Scientist: The target is a FeoA domain protein from Planctomycetota, possibly one domain of a longer protein. The starting binder is a 90-residue minibinder.
Target sequence: MDHPLLDSPVQTAPVVDRLSTAQVGNFVCVGVDADGQSQTRMKSLGICEGRTLELISAGDPMIVRVSGSRVGLSRALASYVSVSHPSPQLARKAK
Starting binder sequence: PRLSKSEKLKRIVLRMYDNIKKDLKDPKDIEFFSKFVSKVLQVIEKIGDDDDDDDDDDEGNLIFAQNDNGNIKDADDDDLKKFAKKLLKQ

Modelled complex:
């Protein structure tokens, strides 16, 4: 459990969740923690840290768009993919 | 008096197809998913009649993508078969 990641003061850290439980929308991949072969395959298809994933269908299989390409994966495999909600692209008080 | 294993698998796959297709609005997304479903149905046809393989190992490894030609890549027939059987066991 210990994730001694953060002591940052004042942060609106994105919620980290699993792709397998996500709803349709846009996410940022924060990591893939699967076995070596599955991890390599997901990364080769663009599912890797830092990438924006557009979840198109939250069924089984799940369908995402990443880097302009479409990828489908089982919900079981998606459970190894960690995502965060991107901050809304809110215009902060017209600065 | 029941459907064969192949027929049961085909029905559940087509039901999944219909359910997910409703969520897809872009024709290219529909085409992508339809090609995946067609591939799954082809694999089911090969195993449904005389396949006595009962080995339901954990098969959470299904992933597939569209290559530059629009065809489905990275989908192994064994993964597709296990995925379809998992749908039936739900």
């Amino acid at each position: 459990m210990d994730h001694p990641l953060l002591d940052s003061p004042v942060q609106t850290a994105p919620v980290v969740d699993r792709l397998s439980t996500a709803q349709v929308g846009n996410f940022v991949c924060v990591g893939v923690d699967a076995d070596g072969q599955s991890q390599t395959r997901m990364k080769s298809l663009g599912i890797c840290e830092g990438r924006t994933l557009e979840l198109i269908s939250a069924g089984d299989p799940m369908i995402v768009r990443v880097s302009g390409s479409r990828v489908g994966l089982s919900r079981a495999l998606a459970s190894y993919v960690s995502v965060s909600h991107p901050s809304p692209q809110l215009a902060r008080k017209a600065k | 008096p029941r459907l064969s294993k192949s027929e049961k698998l085909k029905r559940i796959v087509l039901r999944m197809y219909d359910n997910i297709k409703k969520d897809l609005k872009d024709p290219k997304d529909i085409e992508f998913f339809s090609k995946f479903v067609s591939k799954v149905l082809q694999v089911i046809e090969k195993i449904g009649d005389d396949d006595d393989d009962d080995d339901d190992d954990d098969e959470g490894n299904l992933i597939f993508a569209q290559n530059d030609n629009g065809n489905i890549k990275d989908a192994d027939d064994d993964d597709l078969k296990k995925f379809a059987k998992k749908l039936l066991k739900q």
What does the site look like?

Colleague: It is a greasy patch ringed by positive charge. The target's Met42, Leu45, Leu77 and Tyr80 sit on helices, Ile63 and Val71 on strands, and Asp60, Pro61 and Ser74 in loops. Arg41, Arg65 and Arg70 supply the charge. Every structure and outcome here is computed, not measured, and may be mistaken.

Scientist: First variant: Lys28→Glu and Phe36→Leu on binder helix 2, with Ile63→Leu on strand 1. Lys28 grazes the target's Arg70, Phe36 packs against Pro61, and Ile63 reaches Arg41, Met42, Leu45, Val71, Leu73 and Leu77. Is this neutral as far as binding goes?

Colleague: No, it's predicted to be detrimental, so the baseline stays. Glu28 does form a salt bridge with Arg70, and Leu36 still meets Pro61, but Leu63 loses Val71 and Leu73. Those losses may contribute, though three changes came together and none can be blamed alone.

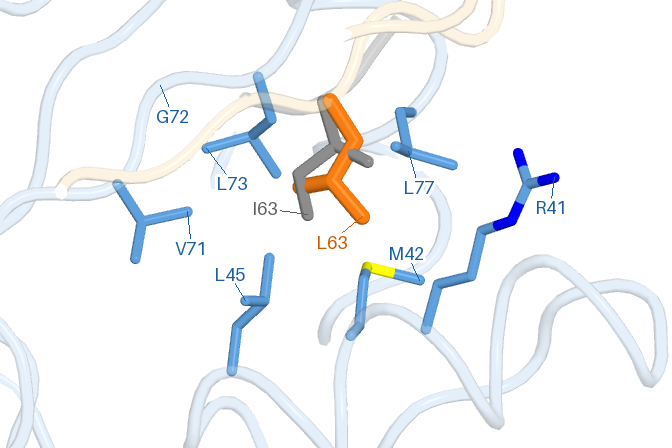
Close-up of Ile63→Leu, old side chain gray and new one orange, with target residues Arg41, Met42, Leu45, Val71, Gly72, Leu73 and Leu77 in blue. In every panel, a dashed line is a polar contact in that particular model; a bond that most other predictions lack is treated as absent in the text.

Scientist: Next, Asp26→His and Leu62→Asn, both in binder loops. Asp26 has a salt bridge with the target's Arg70; Leu62 pairs backbone to backbone with Ser74. Would you expect this to help the binder engage?

Colleague: No, the prediction is that it hinders engagement, and the baseline is unchanged. His26 has no steady contact. Asn62 keeps the backbone pairing and adds packing on Ser74, but binder residues Gly60 and Phe83 lose their Ser74 contacts. Losing a negative charge opposite Arg70 plausibly hurts, though the pair isn't separated.

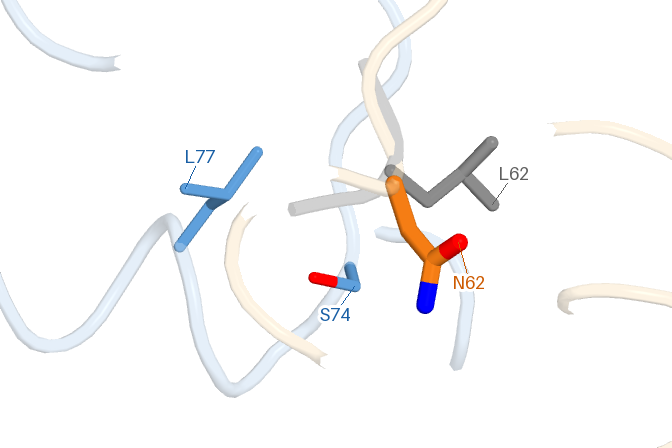
Close-up of Leu62→Asn with target residues Ser74 and Leu77.

Scientist: How does Ile20→Thr on helix 1, with Lys73→Glu on strand 2, compare with the baseline? Ile20 only brushes the target's Ser57, Asp60, Pro61 and Ile63, and Lys73 brushes Leu45.

Colleague: It probably matches the baseline, which is kept. Thr20 grazes Ser57 alone, and Glu73 has no steady contact. Both original contacts are slight, so there is probably little to lose.

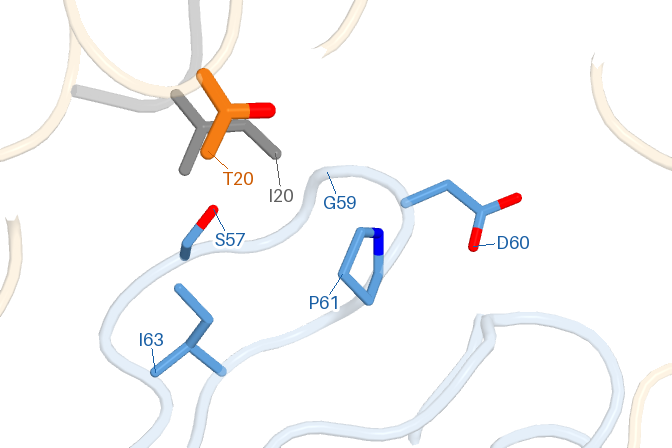
Close-up of Ile20→Thr with target residues Ser57, Gly59, Asp60, Pro61 and Ile63.

Scientist: Ile63→Ala, by itself: good idea or bad idea? That strips down the side chain that packs on six target residues.

Colleague: Neither, really; predicted binding holds steady, and the baseline remains. Ala63 makes only light contacts, and two packing contacts are lost elsewhere: Asp29 on Ile56 and Ala65 on Leu45. In return, the binder's Ile20 packs on Gly59, and Asp23 hydrogen-bonds to Ser57 and packs on it. Those gains may compensate, but the contacts don't fully explain such tolerance.

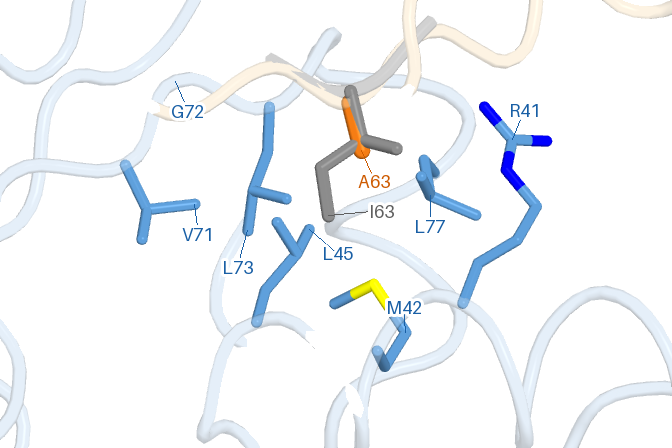
Close-up of Ile63→Ala with target residues Arg41, Met42, Leu45, Val71, Gly72, Leu73 and Leu77.

Scientist: Now Asn61→Glu, Ile63→Met and Phe83→Tyr together. Asn61, in a loop, has light contacts around the target's Ser38 and Leu77; Ile63 fills the greasy patch; Phe83, on helix 3, packs on Asp60, Pro61 and Ser74. Harmful or helpful?

Colleague: Neither, apparently: the prediction is level, and the baseline stands. Glu61 packs on Leu77 and hydrogen-bonds to Tyr80. Met63 loses only Val71. Tyr83 gains hydrogen bonds to Asp60 but no longer packs on Pro61. Gains and losses may cancel, and the mixture hides any single effect.

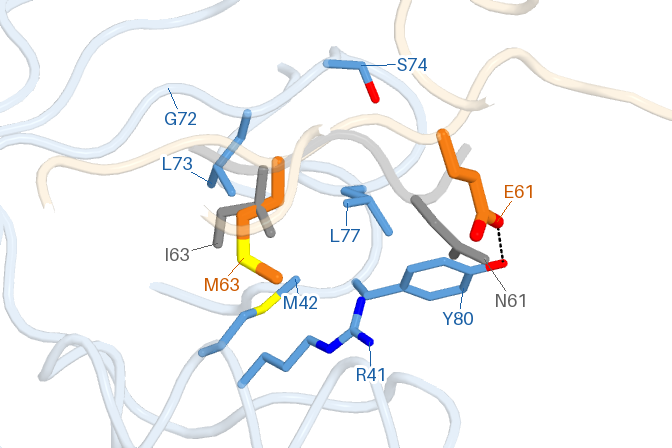
Close-up of Ile63→Met and Asn61→Glu with target residues Arg41, Met42, Gly72, Leu73, Ser74, Leu77 and Tyr80.

Scientist: Ile20→Ala with Leu24→Ile. Ile20 still only skims the target, while Leu24, in a loop, packs on its Ile63. Is that neutral for binding?

Colleague: Yes, neutral by prediction, with no new baseline. Ala20 has no steady contact, Ile24 only grazes Ser57 and Ile63, and Phe83 loses Ser74. This edge of the interface probably contributes little.

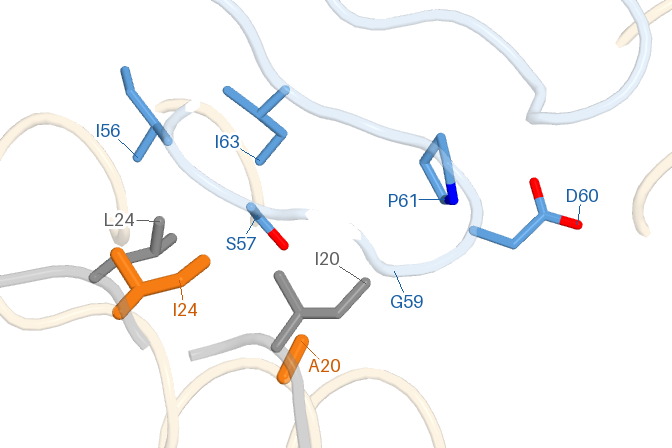
Close-up of Leu24→Ile and Ile20→Ala with target residues Ile56, Ser57, Gly59, Asp60, Pro61 and Ile63.

Scientist: Lys5→Leu on helix 1 and Asn61→Leu in the loop. Lys5 has no steady target contact, and Asn61 has only light ones. Would you expect a benefit?

Colleague: Yes, it should help: the variant is predicted better and becomes the baseline. Leu61 now packs on the target's Ala76 and Leu77, while Leu5 still touches nothing. Glu59 gains a hydrogen bond to Tyr80, though Asp74 loses its backbone bond to Arg41. A greasy side chain beside Ala76 and Leu77 is a plausible reason, but Lys5→Leu came along too.

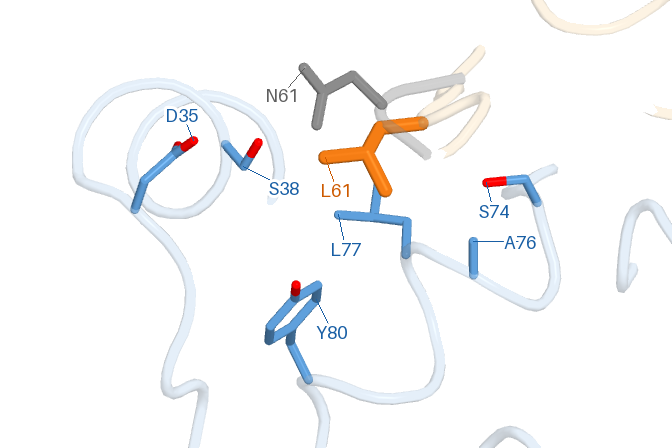
Close-up of Asn61→Leu with target residues Asp35, Ser38, Ser74, Ala76, Leu77 and Tyr80.

Scientist: On that baseline, how does Lys28→Ile with Gln90→Asn compare? Lys28 brushes the target's Arg70, and Gln90, in the tail, brushes Asp60.

Colleague: It probably matches the baseline, which carries on. Ile28 packs on Arg70, and Asn90 loses its light touch. One extra contact at the rim may simply be worth little.

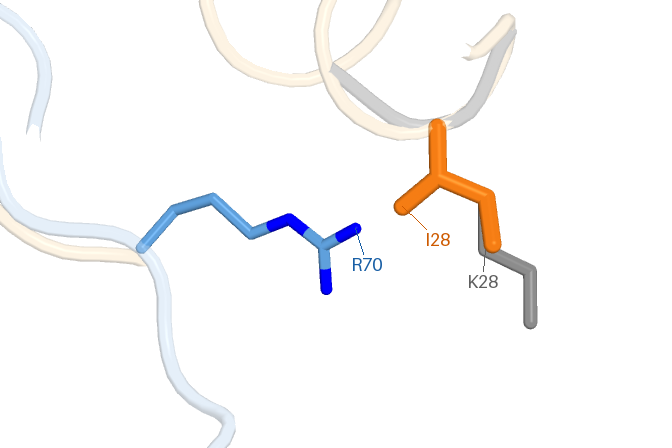
Close-up of Lys28→Ile with target residue Arg70.

Scientist: Three changes on helix 3: Asp79→Glu, Phe83→Tyr and Lys86→Tyr. Asp79 has a salt bridge with the target's Arg41, Phe83 packs on Asp60, Pro61 and Ser74, and Lys86 grazes Ala76. Good idea or bad?

Colleague: Good idea; predicted affinity rises, and this is the new baseline. Glu79 keeps the salt bridge. Tyr83 hydrogen-bonds to Asp60 while still packing on Pro61 and Ser74. Tyr86 makes only light contacts. Tyrosine's mix of ring and polar hydroxyl plausibly suits that spot, but the three changes share the credit.

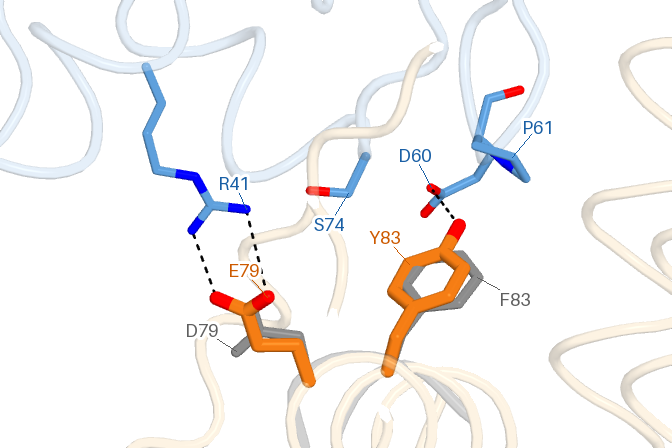
Close-up of Phe83→Tyr and Asp79→Glu with target residues Arg41, Asp60, Pro61 and Ser74.

Scientist: Glu59→Ala alone, then. Glu59 is in the loop and hydrogen-bonds to the target's Tyr80. Harmful or helpful?

Colleague: Neither, apparently; the prediction barely moves, and the baseline holds. Ala59 has no steady contact. The bond to Tyr80 seems dispensable, perhaps because a lone polar contact adds little here.

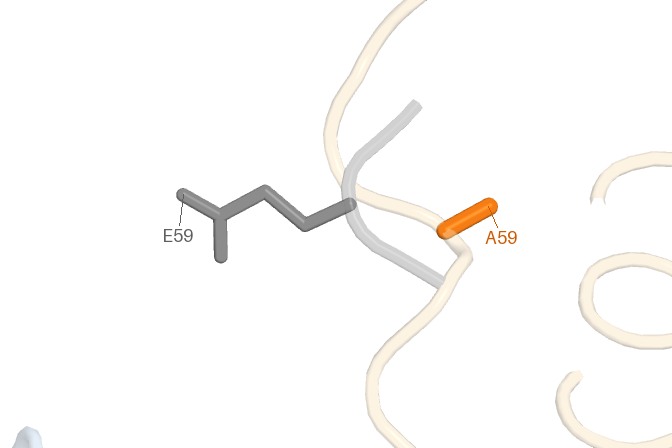
Close-up of Glu59→Ala, the old binder laid onto the new pose, with no target residue close enough to be drawn.

Scientist: Same position, opposite direction: Glu59→Phe, again giving up that bond to Tyr80. Is it neutral?

Colleague: Yes, it's predicted to be neutral, so there's nothing to carry forward. Phe59 merely grazes Ala76. Its large aromatic ring finds little to pack on, which fits a position of low importance.

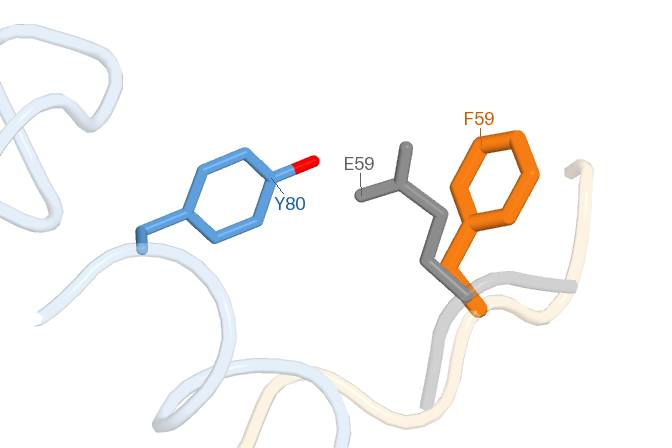
Close-up of Glu59→Phe with target residue Tyr80.

Scientist: Lys28→Val, Gly60→Phe and Leu62→Ile. Lys28 grazes the target's Arg70, while Gly60 and Leu62 both hold Ser74 through backbone hydrogen bonds. Should this help?

Colleague: No, it should hinder engagement, by prediction, and the baseline stays put. Val28 changes little. Phe60 packs on Leu77 and Tyr80, and Ile62 on Arg41 and Leu45, but the backbone bonds from both positions to Ser74 vanish. Added grease may not repay that loss, though the changes aren't separated.

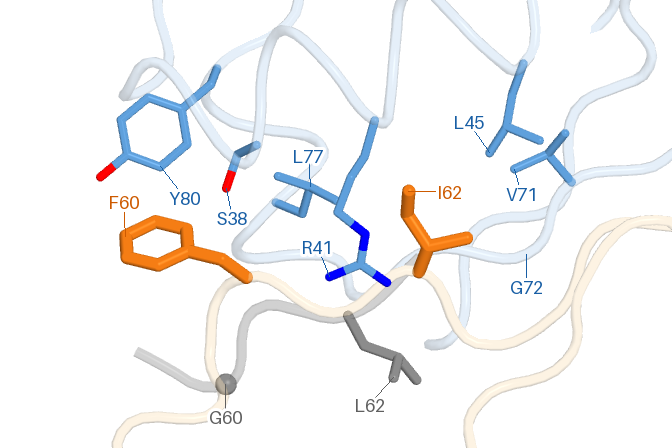
Close-up of Leu62→Ile and Gly60→Phe with target residues Ser38, Arg41, Leu45, Val71, Gly72, Leu77 and Tyr80.

Scientist: How about Ile12→Ala, Leu61→Pro and Ile63→Gly? Ile12, on helix 1, has no steady target contact; Leu61 packs on Ala76 and Leu77; Ile63 fills the greasy patch.

Colleague: It probably underperforms the baseline, which remains. Pro61 only skims Ser74, Ala76 and Leu77, and Gly63 offers just a backbone hydrogen bond to Arg41. Asp26 gains a salt bridge with Arg65, yet the prediction still falls. Losing greasy bulk at two neighbouring positions may be too much, even though Ala63 alone was tolerated.

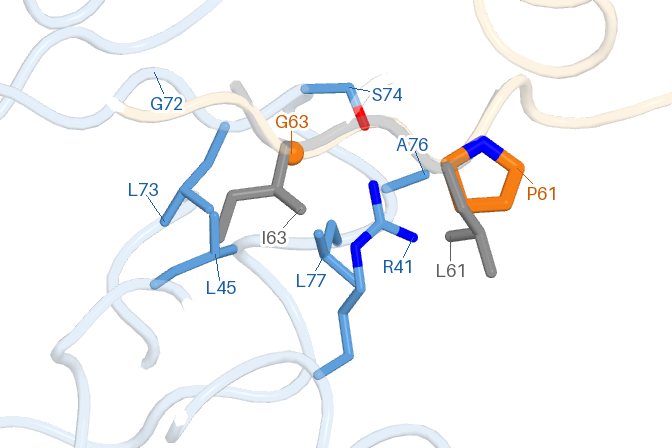
Close-up of Ile63→Gly and Leu61→Pro with target residues Arg41, Leu45, Gly72, Leu73, Ser74, Ala76 and Leu77.

Scientist: Leu62→Arg with Tyr83→Phe: good or bad? Leu62 bonds to the target's Ser74 through its backbone; Tyr83 bonds to Asp60 and packs on Pro61 and Ser74.

Colleague: Bad idea; predicted binding drops sharply, and the baseline is kept. Arg62 retains the backbone pairing and packs on Leu77, but Leu61 loses Ala76 and Leu77, and Gly60 loses Ser74. Phe83 keeps only Pro61. Without its hydroxyl it can't bond to Asp60, which may contribute, but the two changes can't be untangled.

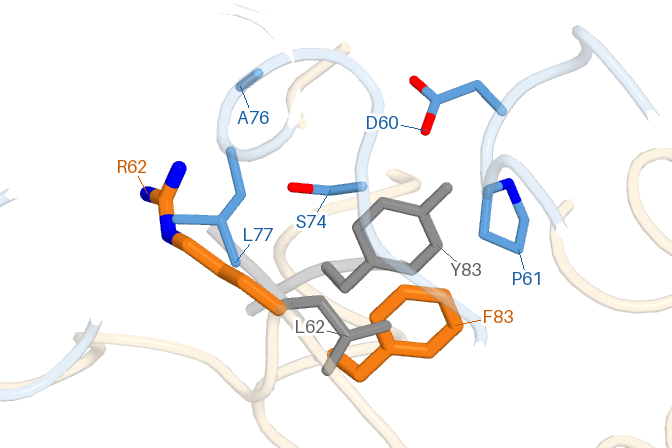
Close-up of Leu62→Arg and Tyr83→Phe with target residues Asp60, Pro61, Ser74, Ala76 and Leu77.

Scientist: Ile20→Arg and Glu59→Asp. In this baseline Ile20 packs on the target's Gly59 and Asp60, and Glu59 bonds to Tyr80. Harmful or helpful?

Colleague: Neither, apparently; it's predicted level, with the baseline unchanged. Arg20's side chain hydrogen-bonds to Ser57 and to the backbones of Asp60 and Pro61, while Asp59 just grazes Ala76. However, Asp23 loses Ser57 and Asp29 loses its salt bridge with Arg65. The new polar contacts probably only replace old ones.

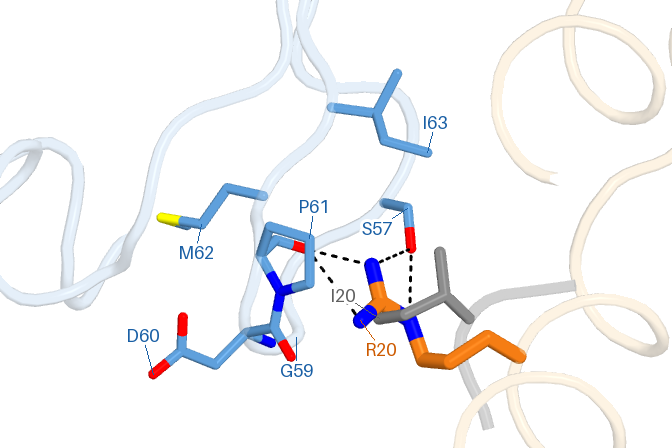
Close-up of Ile20→Arg with target residues Ser57, Gly59, Asp60, Pro61, Met62 and Ile63.

Scientist: A single change, Asp74→Gly, in the loop before helix 3. Asp74 makes a backbone hydrogen bond to the target's Arg41 and packs on Leu45. Is it neutral?

Colleague: No, it's predicted to be beneficial, and it becomes the baseline. Gly74 itself only grazes Arg41, so local contacts don't explain the gain. Elsewhere, Asp26 adds a salt bridge with Arg65 and Phe32 packs on Gly72. Glycine's flexibility may let the loop settle better, but that is a guess.

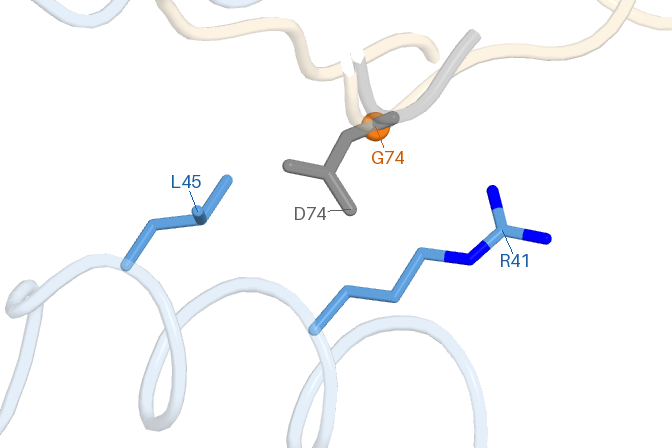
Close-up of Asp74→Gly with target residues Arg41 and Leu45.

Scientist: Phe32→Tyr, Glu59→Ala and Leu62→Gln. Phe32, on helix 2, packs on the target's Ile63, Arg70, Val71 and Gly72; Glu59 now only grazes Ala76; Leu62 bonds to Ser74 through its backbone. Would that help?

Colleague: No, it should hinder engagement badly, by prediction, and the baseline survives. Tyr32 packs only on Arg70, Ala59 touches nothing steadily, and Gln62 keeps just part of its backbone bonding. Asp26 loses both arginine salt bridges. A polar hydroxyl may sit poorly among Ile63 and Val71, but the contributions of Tyr32 and Gln62 can't be split.

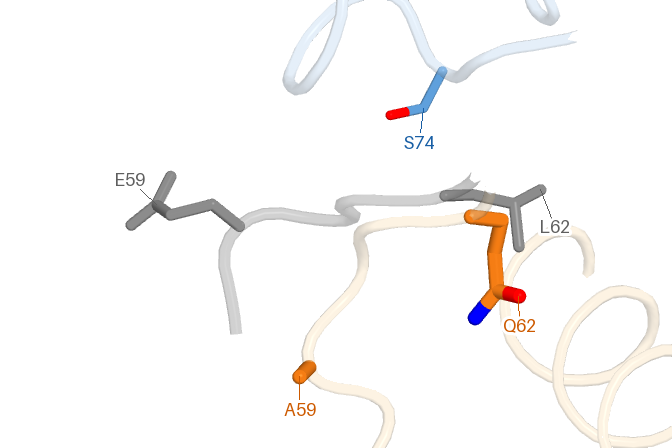
Close-up of Leu62→Gln and Glu59→Ala with target residue Ser74.

Scientist: So which design finishes best?

Colleague: The Asp74→Gly baseline, which also carries Lys5→Leu, Asn61→Leu, Asp79→Glu, Phe83→Tyr and Lys86→Tyr. It is predicted to be far better than the start.
Final binder sequence: PRLSLSEKLKRIVLRMYDNIKKDLKDPKDIEFFSKFVSKVLQVIEKIGDDDDDDDDDDEGLLIFAQNDNGNIKGADDDELKKYAKYLLKQ

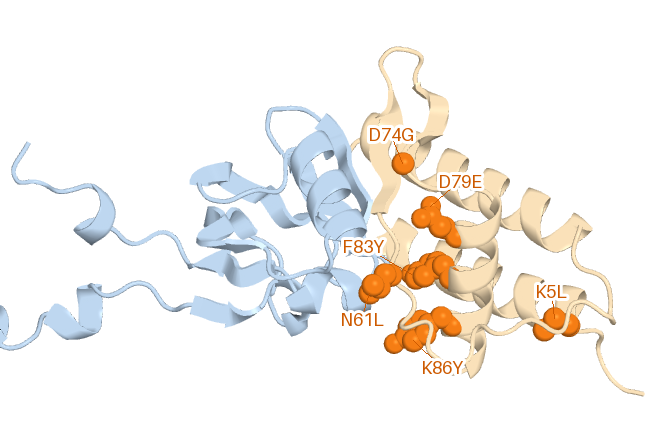
The whole final complex, target pale blue and binder pale orange, with side chains that differ from the start as orange spheres.

Scientist: What does this target want from a binder?

Colleague: The predictions favor a greasy core framed by acids. Leu61 covers Ala76 and Leu77, and Ile63 fills the patch around Met42, Leu45 and Val71, although alanine at 63 alone cost nothing measurable in the predictions. Phe32 and Phe33 extend that surface towards Ile63 and Pro61; keep 32 free of a hydroxyl, with the caution that tyrosine was tried only in company. Asp26 and Asp29 answer Arg65 and Arg70, and an acid at 79 answers Arg41. At 83, tyrosine can both pack on Pro61 and bond to Asp60.

Preserve the backbone bonds from 60 and 62 to Ser74. Every replacement of Leu62 appeared in a weaker variant, always alongside other changes, so leucine is the cautious choice. Glycine at 74 has the clearest support, since it was tested alone. Positions 20 and 59 look permissive, so effort there is predicted to pay little. Above all, avoid trading the backbone bonds or the acids facing the arginines for a few extra side-chain contacts.